A minibinder against a Mycoplasmatota transcription termination factor

The binder covers a helical surface on its target, a transcription termination factor from Mycoplasmatota. Isoleucines and aromatic rings give this surface a hydrophobic patch, while arginine and lysine add positive charge. All structures and binding outcomes here are predicted by computation, not measured.

Target sequence: MKSRRKNRIEIVNVLYSCELLNQYNLKSIFELNDELTSEQFLQIEKIALNKGYLIRIISRFLDKKTWEQESPLIRAILLNATFELLMIDPKIAINEAIEVTKDFFGEENNLHKHVNKVIDNVYKFFVVNEAIIRKYIK

Starting binder, 64 residues: SEARVLKALSGRNPEAAELAAKVIKERKEAGLDDEEEIIEAVFDAVKEKYPDEGFDTFLEVADQ

A model of the two together, with the target as the first chain:
Amino acid sequence: MKSRRKNRIEIVNVLYSCELLNQYNLKSIFELNDELTSEQFLQIEKIALNKGYLIRIISRFLDKKTWEQESPLIRAILLNATFELLMIDPKIAINEAIEVTKDFFGEENNLHKHVNKVIDNVYKFFVVNEAIIRKYIK
Amino acid sequence: SEARVLKALSGRNPEAAELAAKVIKERKEAGLDDEEEIIEAVFDAVKEKYPDEGFDTFLEVADQ
């Protein structure tokens, strides 16, 4: 059984490919990534279906940067982490987002601090607005 | 508040604002006066027919 960290990195890599191509074709995703578990595919599918709402929430906290100005890999990390804030223990979701960012970029460029700040602010927004957010993001 | 939600919806889509006003009226006539519950019902109804206007309205009023 692959670790939870490895499974999450695989999800982020698929989302990264979609962000690079600016294309979320679920059929192509399933065909090109047939070694992923059903749970990994379900999470990718849900993120893709809710992406418009996820982007609008995240963009509120990108501090003088548009979504399009954020790198495709950071966008993938933020999409997955924001979705996971609603699905798993938020402390785990935040920690995993930071560690996944370190795995991709290392620590010297401080990108993990950027991700941490954004996801912390999204979490605070979710705590205040959970009932309405959950009507939109399923 | 209900007034802020109605104003924001009216600026985006008057039909969405009419739906929201109907939901508010029906809830108050049923004796339900909890503002949070009424606002949740408004967004629930607006989501079904006008999801983008509903979500954008939600984000606008959430800043305040």
């Amino acid at each position: 059984m692959k670790s939870r960290r490895k499974n999450r990195i695989e999800i982020v890599n698929v989302l990264y490919s979609c962000e690079l191509l600016n294309q979320y074709n679920l059929k192509s995703i399933f065909e090109l990534n047939d070694e992923l578990t059903s749970e990994q595919f379900l999470q990718i599918e849900k993120i893709a279906l809710n992406k418009g709402y996820l982007i609008r929430i995240i963009s509120r906290f990108l501090d003088k940067k548009t979504w399009e100005q954020e790198s495709p890999l950071i966008r993938a990390i933020l999409l997955n982490a924001t979705f996971e804030l609603l699905m798993i223990d938020p402390k785990i979701a935040i920690n995993e987002a930071i560690e996944v960012t370190k795995d991709f970029f290392g620590e010297e460029n401080n990108l993990h601090k950027h991700v941490n700040k954004v996801i912390d602010n999204v979490y605070k927004f979710f705590v205040v607005n959970e009932a309405i957010i959950r009507k939109y993001i399923k | 508040s209900e007034a802020r939600v109605l104003k924001a919806l009216s600026g985006r889509n008057p039909e969405a604002a009419e739906l929201a006003a109907k939901v508010i009226k029906e809830r108050k006539e049923a004796g339900l006066d909890d503002e949070e519950e009424i606002i949740e019902a408004v967004f629930d109804a607006v989501k079904e027919k006008y999801p983008d206007e509903g979500f954008d309205t939600f984000l606008e009023v959430a800043d305040q």

At the start, binder helices 3 and 4 face the target. Their Phe43, Phe55, Phe58, Leu59 and Ala62 supply nonpolar contacts, and nearby aspartates form salt bridges to target Arg56, Arg60 and Lys135. Each design is made from, and compared with, the best sequence so far, called the parent sequence.

1. The p.Phe58Tyr variant is predicted to bind the target worse. Binder Phe58, in helix 4, nestles among target Phe125, Asn129, Ile132 and Ile133; with tyrosine, the binder cannot be placed reliably. The added hydroxyl probably lacks room or a partner in this mostly nonpolar site. Phe58 stays.

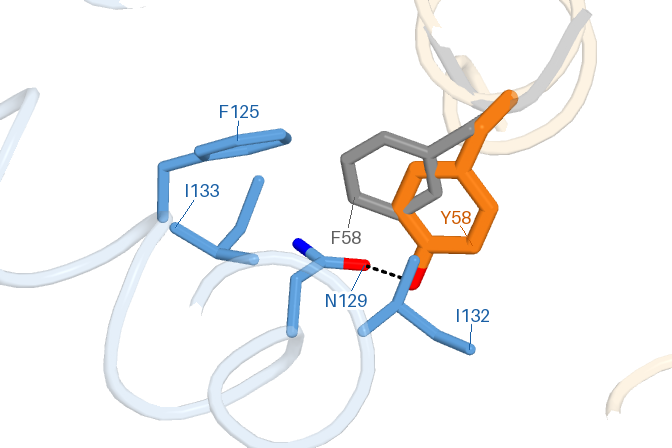
Replacement p.Phe58Tyr, with the old side chain gray, the new one orange, and target Phe125, Asn129, Ile132 and Ile133 blue. The close-ups each come from a single predicted structure, whose polar contacts are dashed; the discussion ignores those that don't recur across predictions.

2. After p.Lys47Val, the predicted affinity is higher. Binder Lys47, in helix 3, lies against target Lys135 and Tyr136. Valine keeps only the tyrosine contact, and binder Glu40 also stops touching Lys135. The gain may come from removing a positive charge beside the target's lysine while leaving a nonpolar group against the ring. This design becomes the parent sequence.

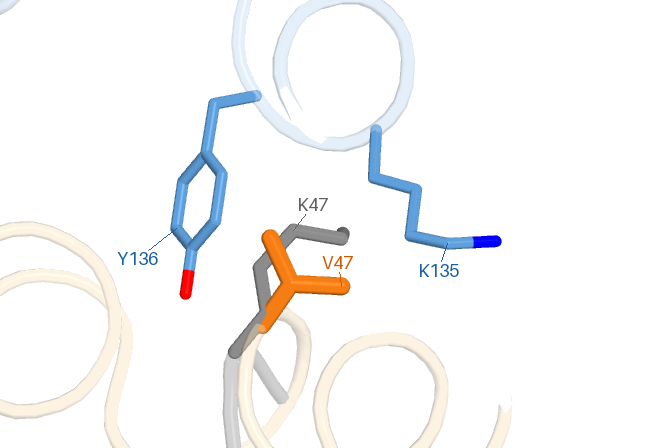
Replacement p.Lys47Val beside target Lys135 and Tyr136.

3. Compared with the parent sequence, p.Leu59Asp produces far looser modelled binding. Binder Leu59, in helix 4, rests on target Arg56, Arg60 and Phe125, with a backbone hydrogen bond to Arg60. The variant has no dependable binding arrangement. Although aspartate complements arginine in charge, this position probably needs to cover the ring and the arginines' hydrocarbon stems. Leu59 is kept.

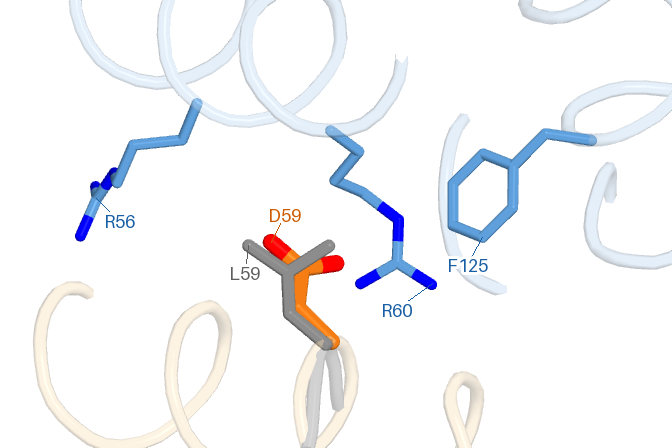
Replacement p.Leu59Asp, overlaid on the parent's pose, with target Arg56, Arg60 and Phe125.

4. Should the binder carry p.Phe43Met + p.Pro51Ile, its affinity is expected to fall sharply. Binder Phe43, in helix 3, contacts target Ile132, while binder Pro51, in helix 4, only grazes target Tyr53 and Tyr136. No convincing complex emerges for the variant. Losing either the flat ring or proline's backbone constraint could be responsible. Neither replacement is kept.

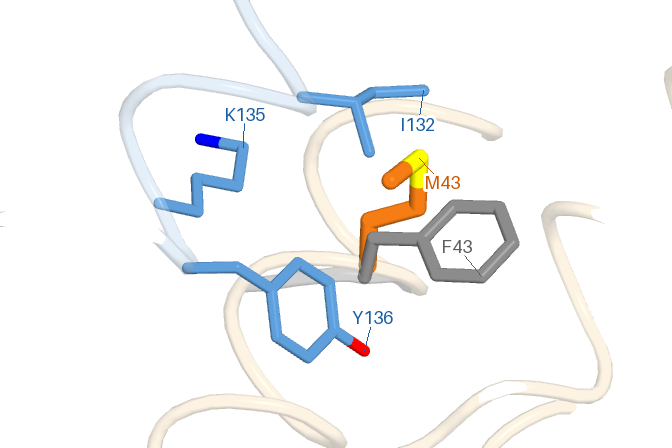
Replacement p.Phe43Met, overlaid on the parent's pose, with target Ile132, Lys135 and Tyr136.

5. The p.Ile39Trp + p.Leu59Asp variant is computed to bind much worse. Binder Ile39, in helix 3, scarcely reaches target Ile132, and the variant's position on the target is uncertain. Aspartate in place of binder Leu59 is already very damaging alone, so we learn little about the tryptophan except that it offers no rescue. The parent sequence stands.

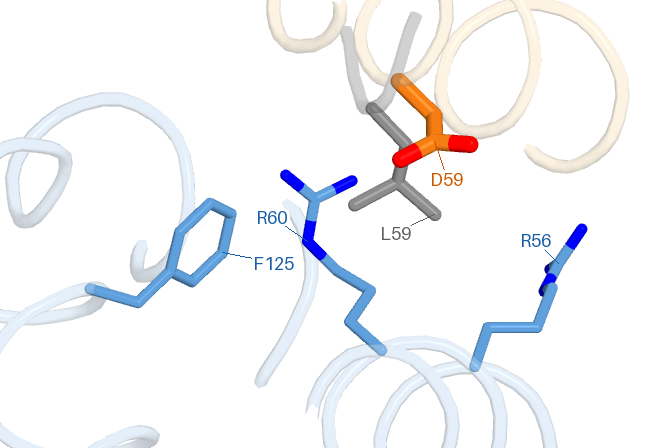
Replacement p.Leu59Asp from this pair, superimposed on the parent's pose near target Arg56, Arg60 and Phe125.

6. After p.Phe43Trp + p.Phe58Ile, the predicted affinity is far lower. Both binder phenylalanines touch target Ile132, and the variant yields no trustworthy contacts to compare. Tryptophan may crowd one site while isoleucine underfills the other, but their effects cannot be separated. Both phenylalanines remain.

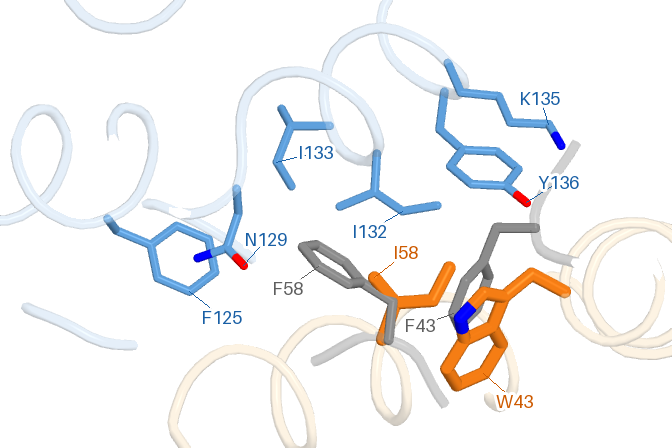
Replacements p.Phe43Trp + p.Phe58Ile among target Phe125, Asn129, Ile132, Ile133, Lys135 and Tyr136.

7. Relative to the parent sequence, p.Glu40Tyr + p.Phe55Leu gives much looser predicted binding. Binder position 40, in helix 3, trades target Ala131 for Ile132. In helix 4, binder Leu55 retains phenylalanine's contacts with target Tyr53, Arg56 and Tyr136 but misses Ile57. Binder Phe43 also loses target Ile132, and binder Ala62 loses target Phe125. Poorer hydrophobic packing is a plausible cause, through either replacement, and both are dropped.

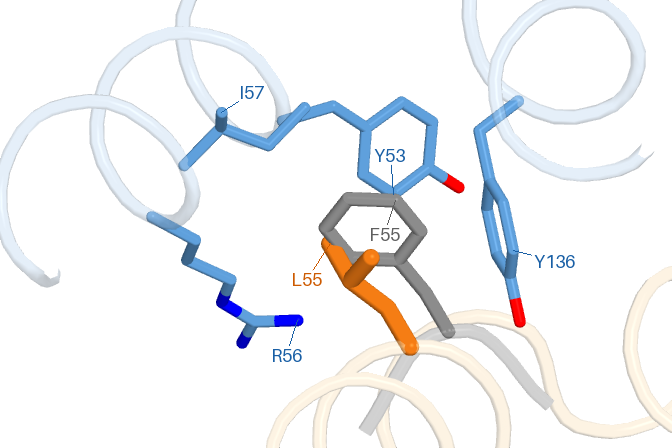
Replacement p.Phe55Leu with target Tyr53, Arg56, Ile57 and Tyr136.

8. Should the binder carry p.Gly54Ile, its modelled affinity drops steeply. Old and new residues alike, in helix 4, only brush target Tyr136. However, neighbouring binder Phe55 loses its backbone hydrogen bond to that tyrosine, even as binder Glu40 gains packing and a salt bridge with target Lys135. Isoleucine branches close to the backbone and may distort this stretch of helix. It is not adopted.

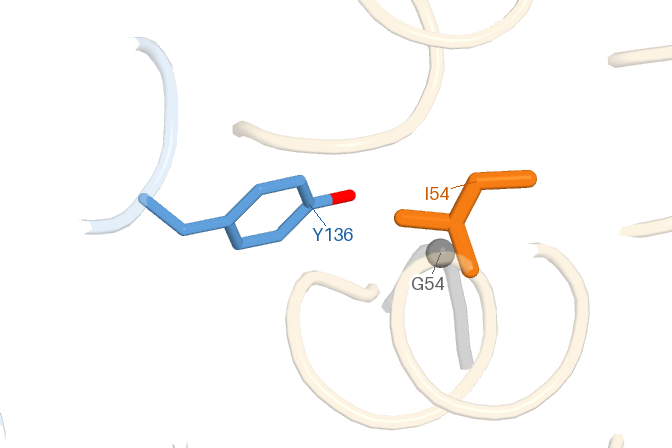
Replacement p.Gly54Ile next to target Tyr136.

9. The p.Leu32Glu variant is predicted to bind better. Binder position 32 lies in a loop, where neither residue makes lasting contact with the target. Elsewhere, binder Phe43 gains contact with target Lys135. Extra negative charge may suit this basic surface, but the contacts give no direct explanation. Glu32 joins Val47 in the parent sequence.

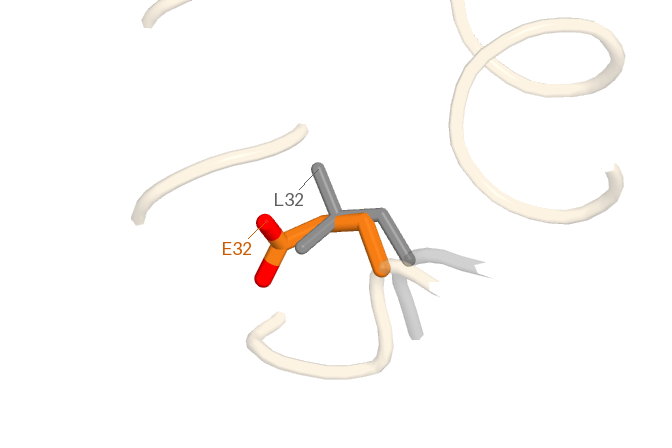
Replacement p.Leu32Glu, with no target residue close enough to draw.

10. After p.Glu2Phe + p.Gly54Leu, the computed affinity is higher. Binder Glu2 has no stable partner on the target, whereas Phe2 brings helix 1 against target Ala131, Ile132 and Lys135. Binder Leu54, like glycine, only skims target Tyr136. Binder Glu40 exchanges target Ala131 for a salt bridge to Lys135, binder Asp52 gains a hydrogen bond to target Tyr53, and binder Leu59 swaps target Phe125 for Arg56. The new ring is a likely contributor, though it is not tested alone. Both replacements are carried forward.

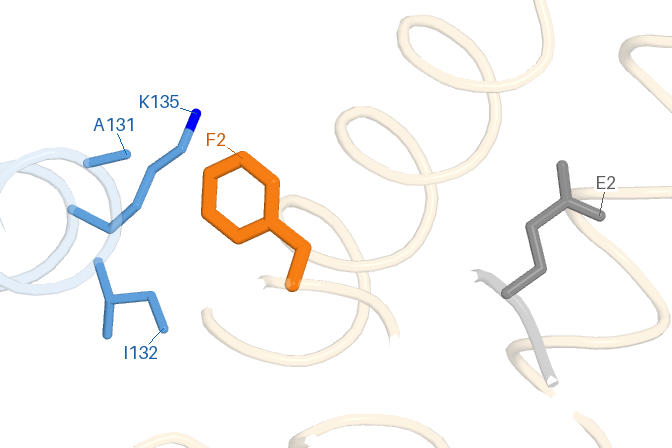
Replacement p.Glu2Phe, with the old binder overlaid on the new pose, beside target Ala131, Ile132 and Lys135.

11. Compared with the parent sequence, p.Arg12Lys produces roughly equivalent predicted binding. Neither side chain at this helix 1 position consistently reaches the target, and the positive charge is conserved, which probably explains the indifference. The binder keeps Arg12.

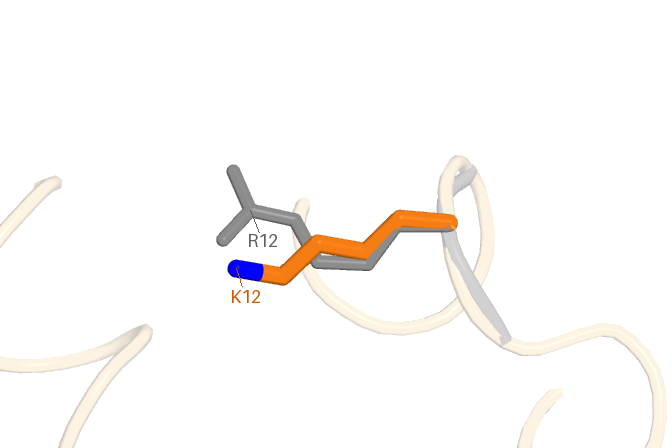
Replacement p.Arg12Lys, with no target residue within drawing distance.

12. Should the binder carry p.Phe2Glu + p.Phe58Leu, its affinity is expected to fall a long way. Binder Glu2 touches target Ile132 but gives up Ala131 and Lys135, while binder Leu58 keeps all of phenylalanine's partners. Binder Val5 and Leu59 gain contacts, and binder Glu40 loses its packing on target Lys135. A smaller side chain can touch the same neighbours yet fill the space less well, so either lost ring may matter. The parent sequence is unchanged.

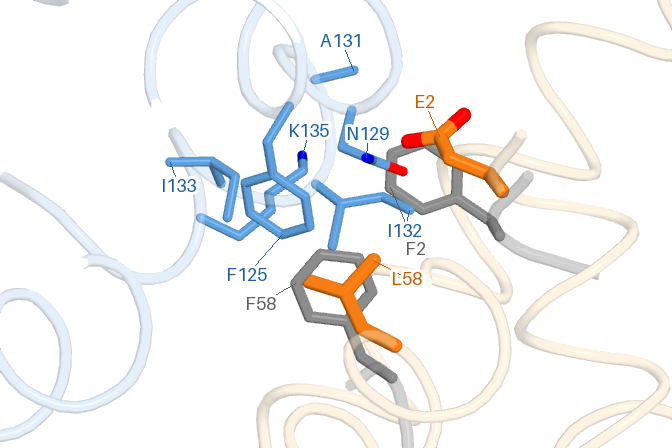
Replacements p.Phe2Glu + p.Phe58Leu with target Phe125, Asn129, Ala131, Ile132, Ile133 and Lys135.

13. The p.Phe43Glu + p.Phe55Met variant is modelled as binding far worse. Binder Glu43 still meets target Ile132 and Lys135, but now sets a charge against the isoleucine. Binder Met55, like leucine before it, misses target Ile57, and binder Phe2 loses its target contacts altogether. New packing by binder Val47 and Leu59 apparently cannot compensate. Both replacements are discarded.

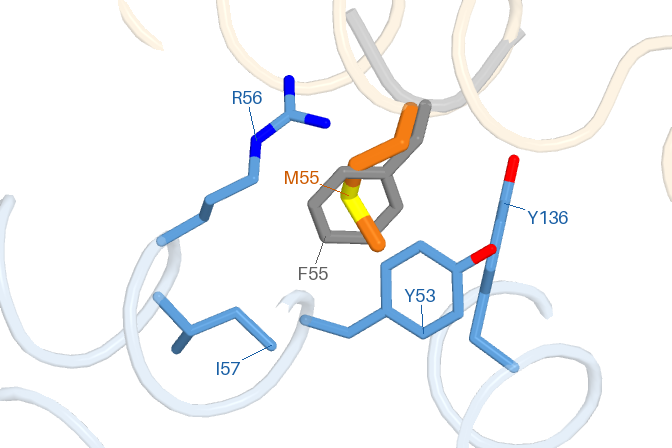
Replacement p.Phe55Met facing target Tyr53, Arg56, Ile57 and Tyr136.

14. After p.Glu40Trp + p.Phe43Leu, the predicted affinity is much lower. Binder Trp40 lies on target Ala131 and Lys135 but cannot form glutamate's salt bridge. Binder Leu43 still touches target Ile132 and Lys135, and that lysine now contacts binder Val47 while losing binder Phe2. The missing charge pair, the smaller side chain at 43, or both could account for the loss. Neither replacement survives.

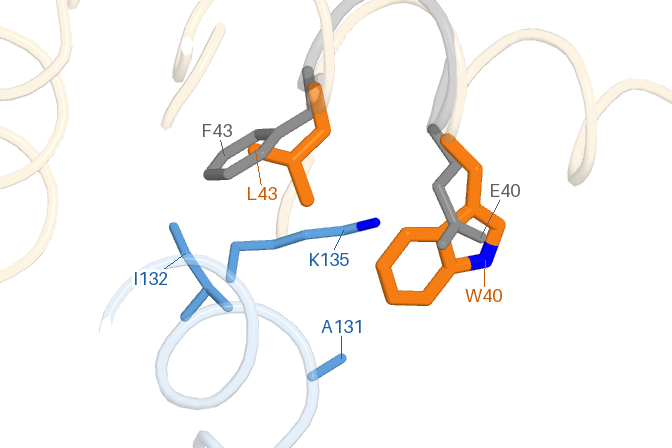
Replacements p.Glu40Trp + p.Phe43Leu near target Ala131, Ile132 and Lys135.

15. Set against the parent sequence, p.Leu9Phe gives about the same computed binding. Binder position 9 shares helix 1 with Phe2, but neither leucine nor phenylalanine here holds a contact with the target. An extra ring seems to offer little away from the interface. Leu9 stays.

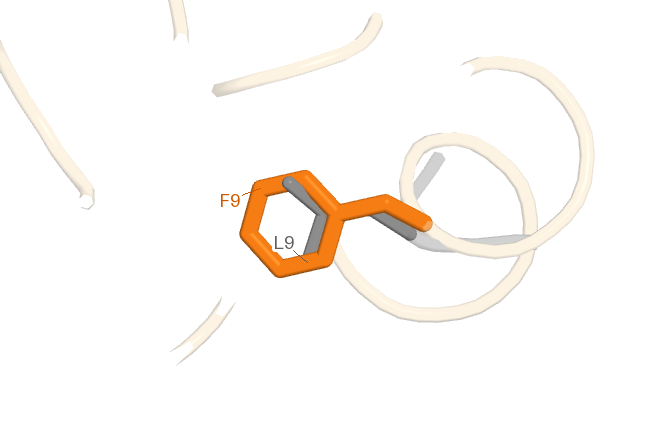
Replacement p.Leu9Phe, with no target residue near enough to show.

16. Should the binder carry p.Asp63Trp, its predicted affinity falls heavily. Binder Asp63, near the end of helix 4, forms a salt bridge with target Arg60; the variant settles into no reliable complex. Tryptophan removes the charge and adds considerable bulk, and either change may upset this edge of the interface. Asp63 is retained.

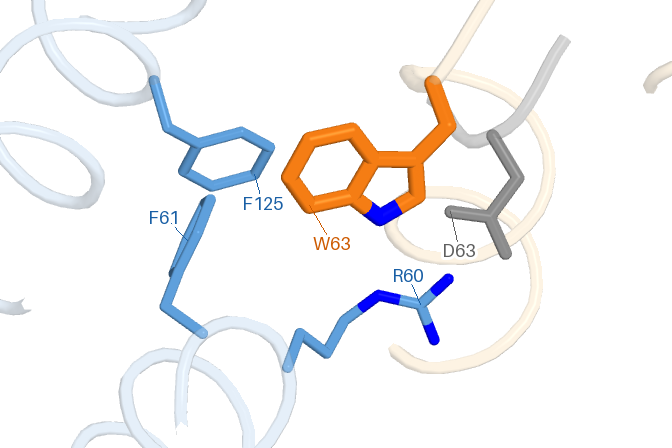
Replacement p.Asp63Trp with target Arg60, Phe61 and Phe125.

17. The p.Phe2Tyr + p.Leu54Ala variant is expected to bind worse. Binder Tyr2 keeps target Ile132 and Lys135 but loses Ala131, while binder Ala54 makes the same glancing contact with target Tyr136 as leucine. The hydroxyl may shift the ring, although the smaller residue at 54 could also contribute. The parent sequence keeps Phe2 and Leu54.

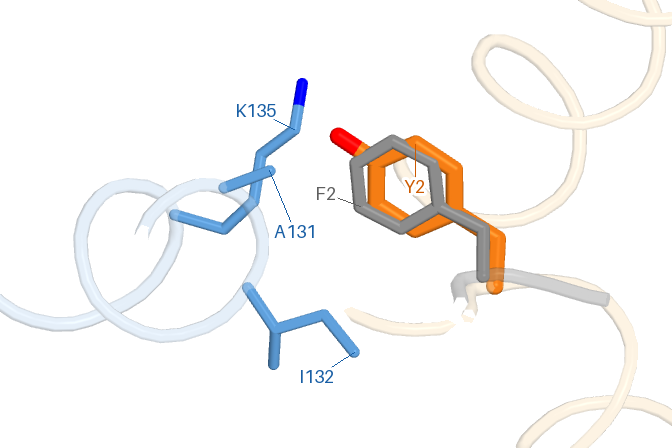
Replacement p.Phe2Tyr beside target Ala131, Ile132 and Lys135.

18. After p.Pro51Val, the modelled affinity is lower. In the current parent, binder Pro51 makes a backbone hydrogen bond to target Tyr136. Valine preserves it and adds packing on that ring, but binder Asp52 loses its hydrogen bond to target Tyr53. Proline's rigidity may help position the beginning of helix 4, and it stays.

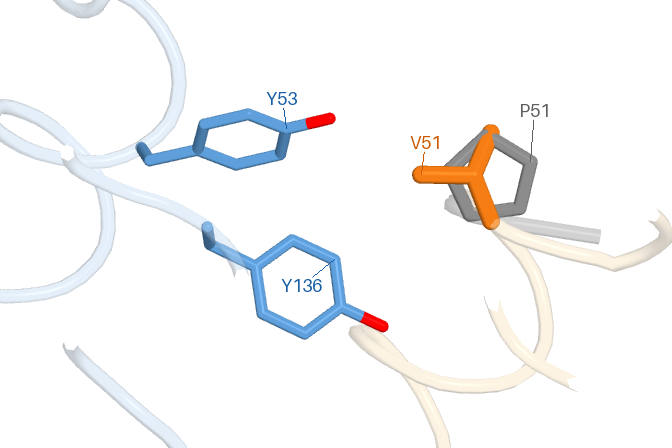
Replacement p.Pro51Val with target Tyr53 and Tyr136.

19. Compared with the parent sequence, p.Asp56Glu produces essentially equivalent predicted binding. Either acid at this helix 4 position forms a salt bridge with target Arg56, whose flexible side chain presumably accommodates the extra length. The binder retains Asp56.

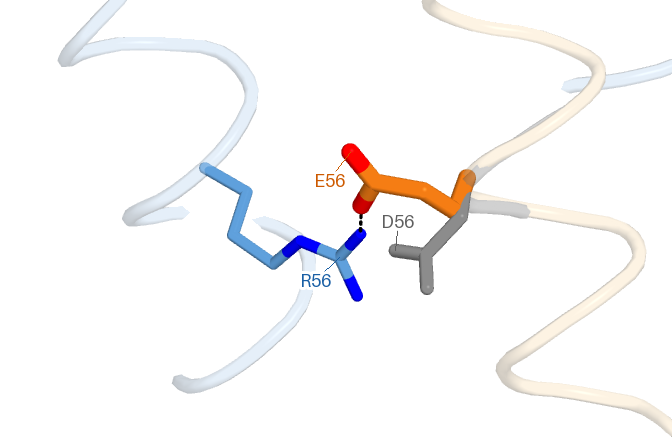
Replacement p.Asp56Glu opposite target Arg56.

The best overall is design 10, which carries p.Glu2Phe + p.Leu32Glu + p.Lys47Val + p.Gly54Leu. It is predicted to bind far better than the starting binder, and its interface is modelled with confidence.

Final sequence: SFARVLKALSGRNPEAAELAAKVIKERKEAGEDDEEEIIEAVFDAVVEKYPDELFDTFLEVADQ

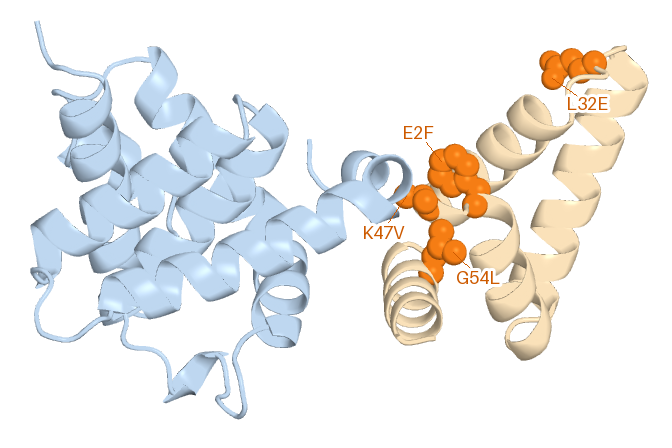
The whole final complex, with the target pale blue, the binder pale orange, and side chains that differ from the start as orange spheres.

What does this target want? The predictions favor a cluster of binder phenylalanines: Phe58 among target Phe125, Asn129, Ile132 and Ile133, Phe55 reaching target Ile57, and Phe2 and Phe43 covering target Ile132 and Lys135. Only position 58 is tested alone, so the case for the others rests on paired replacements. Beside these rings, the favored binder residues are aliphatic, with Val47 on target Tyr136 and Leu59 along the target's arginines.

Around the rim, the predictions favor acids: binder Glu40 and Asp44 for target Lys135, binder Asp56 or Glu56 for target Arg56, and binder Asp63 for target Arg60. They also favor glutamate at binder loop position 32 and proline at 51, and accept leucine at 54 alongside Phe2. In the binder, they argue against tyrosine at 58, aspartate at 59, lysine at 47, isoleucine at 54 and tryptophan at 63.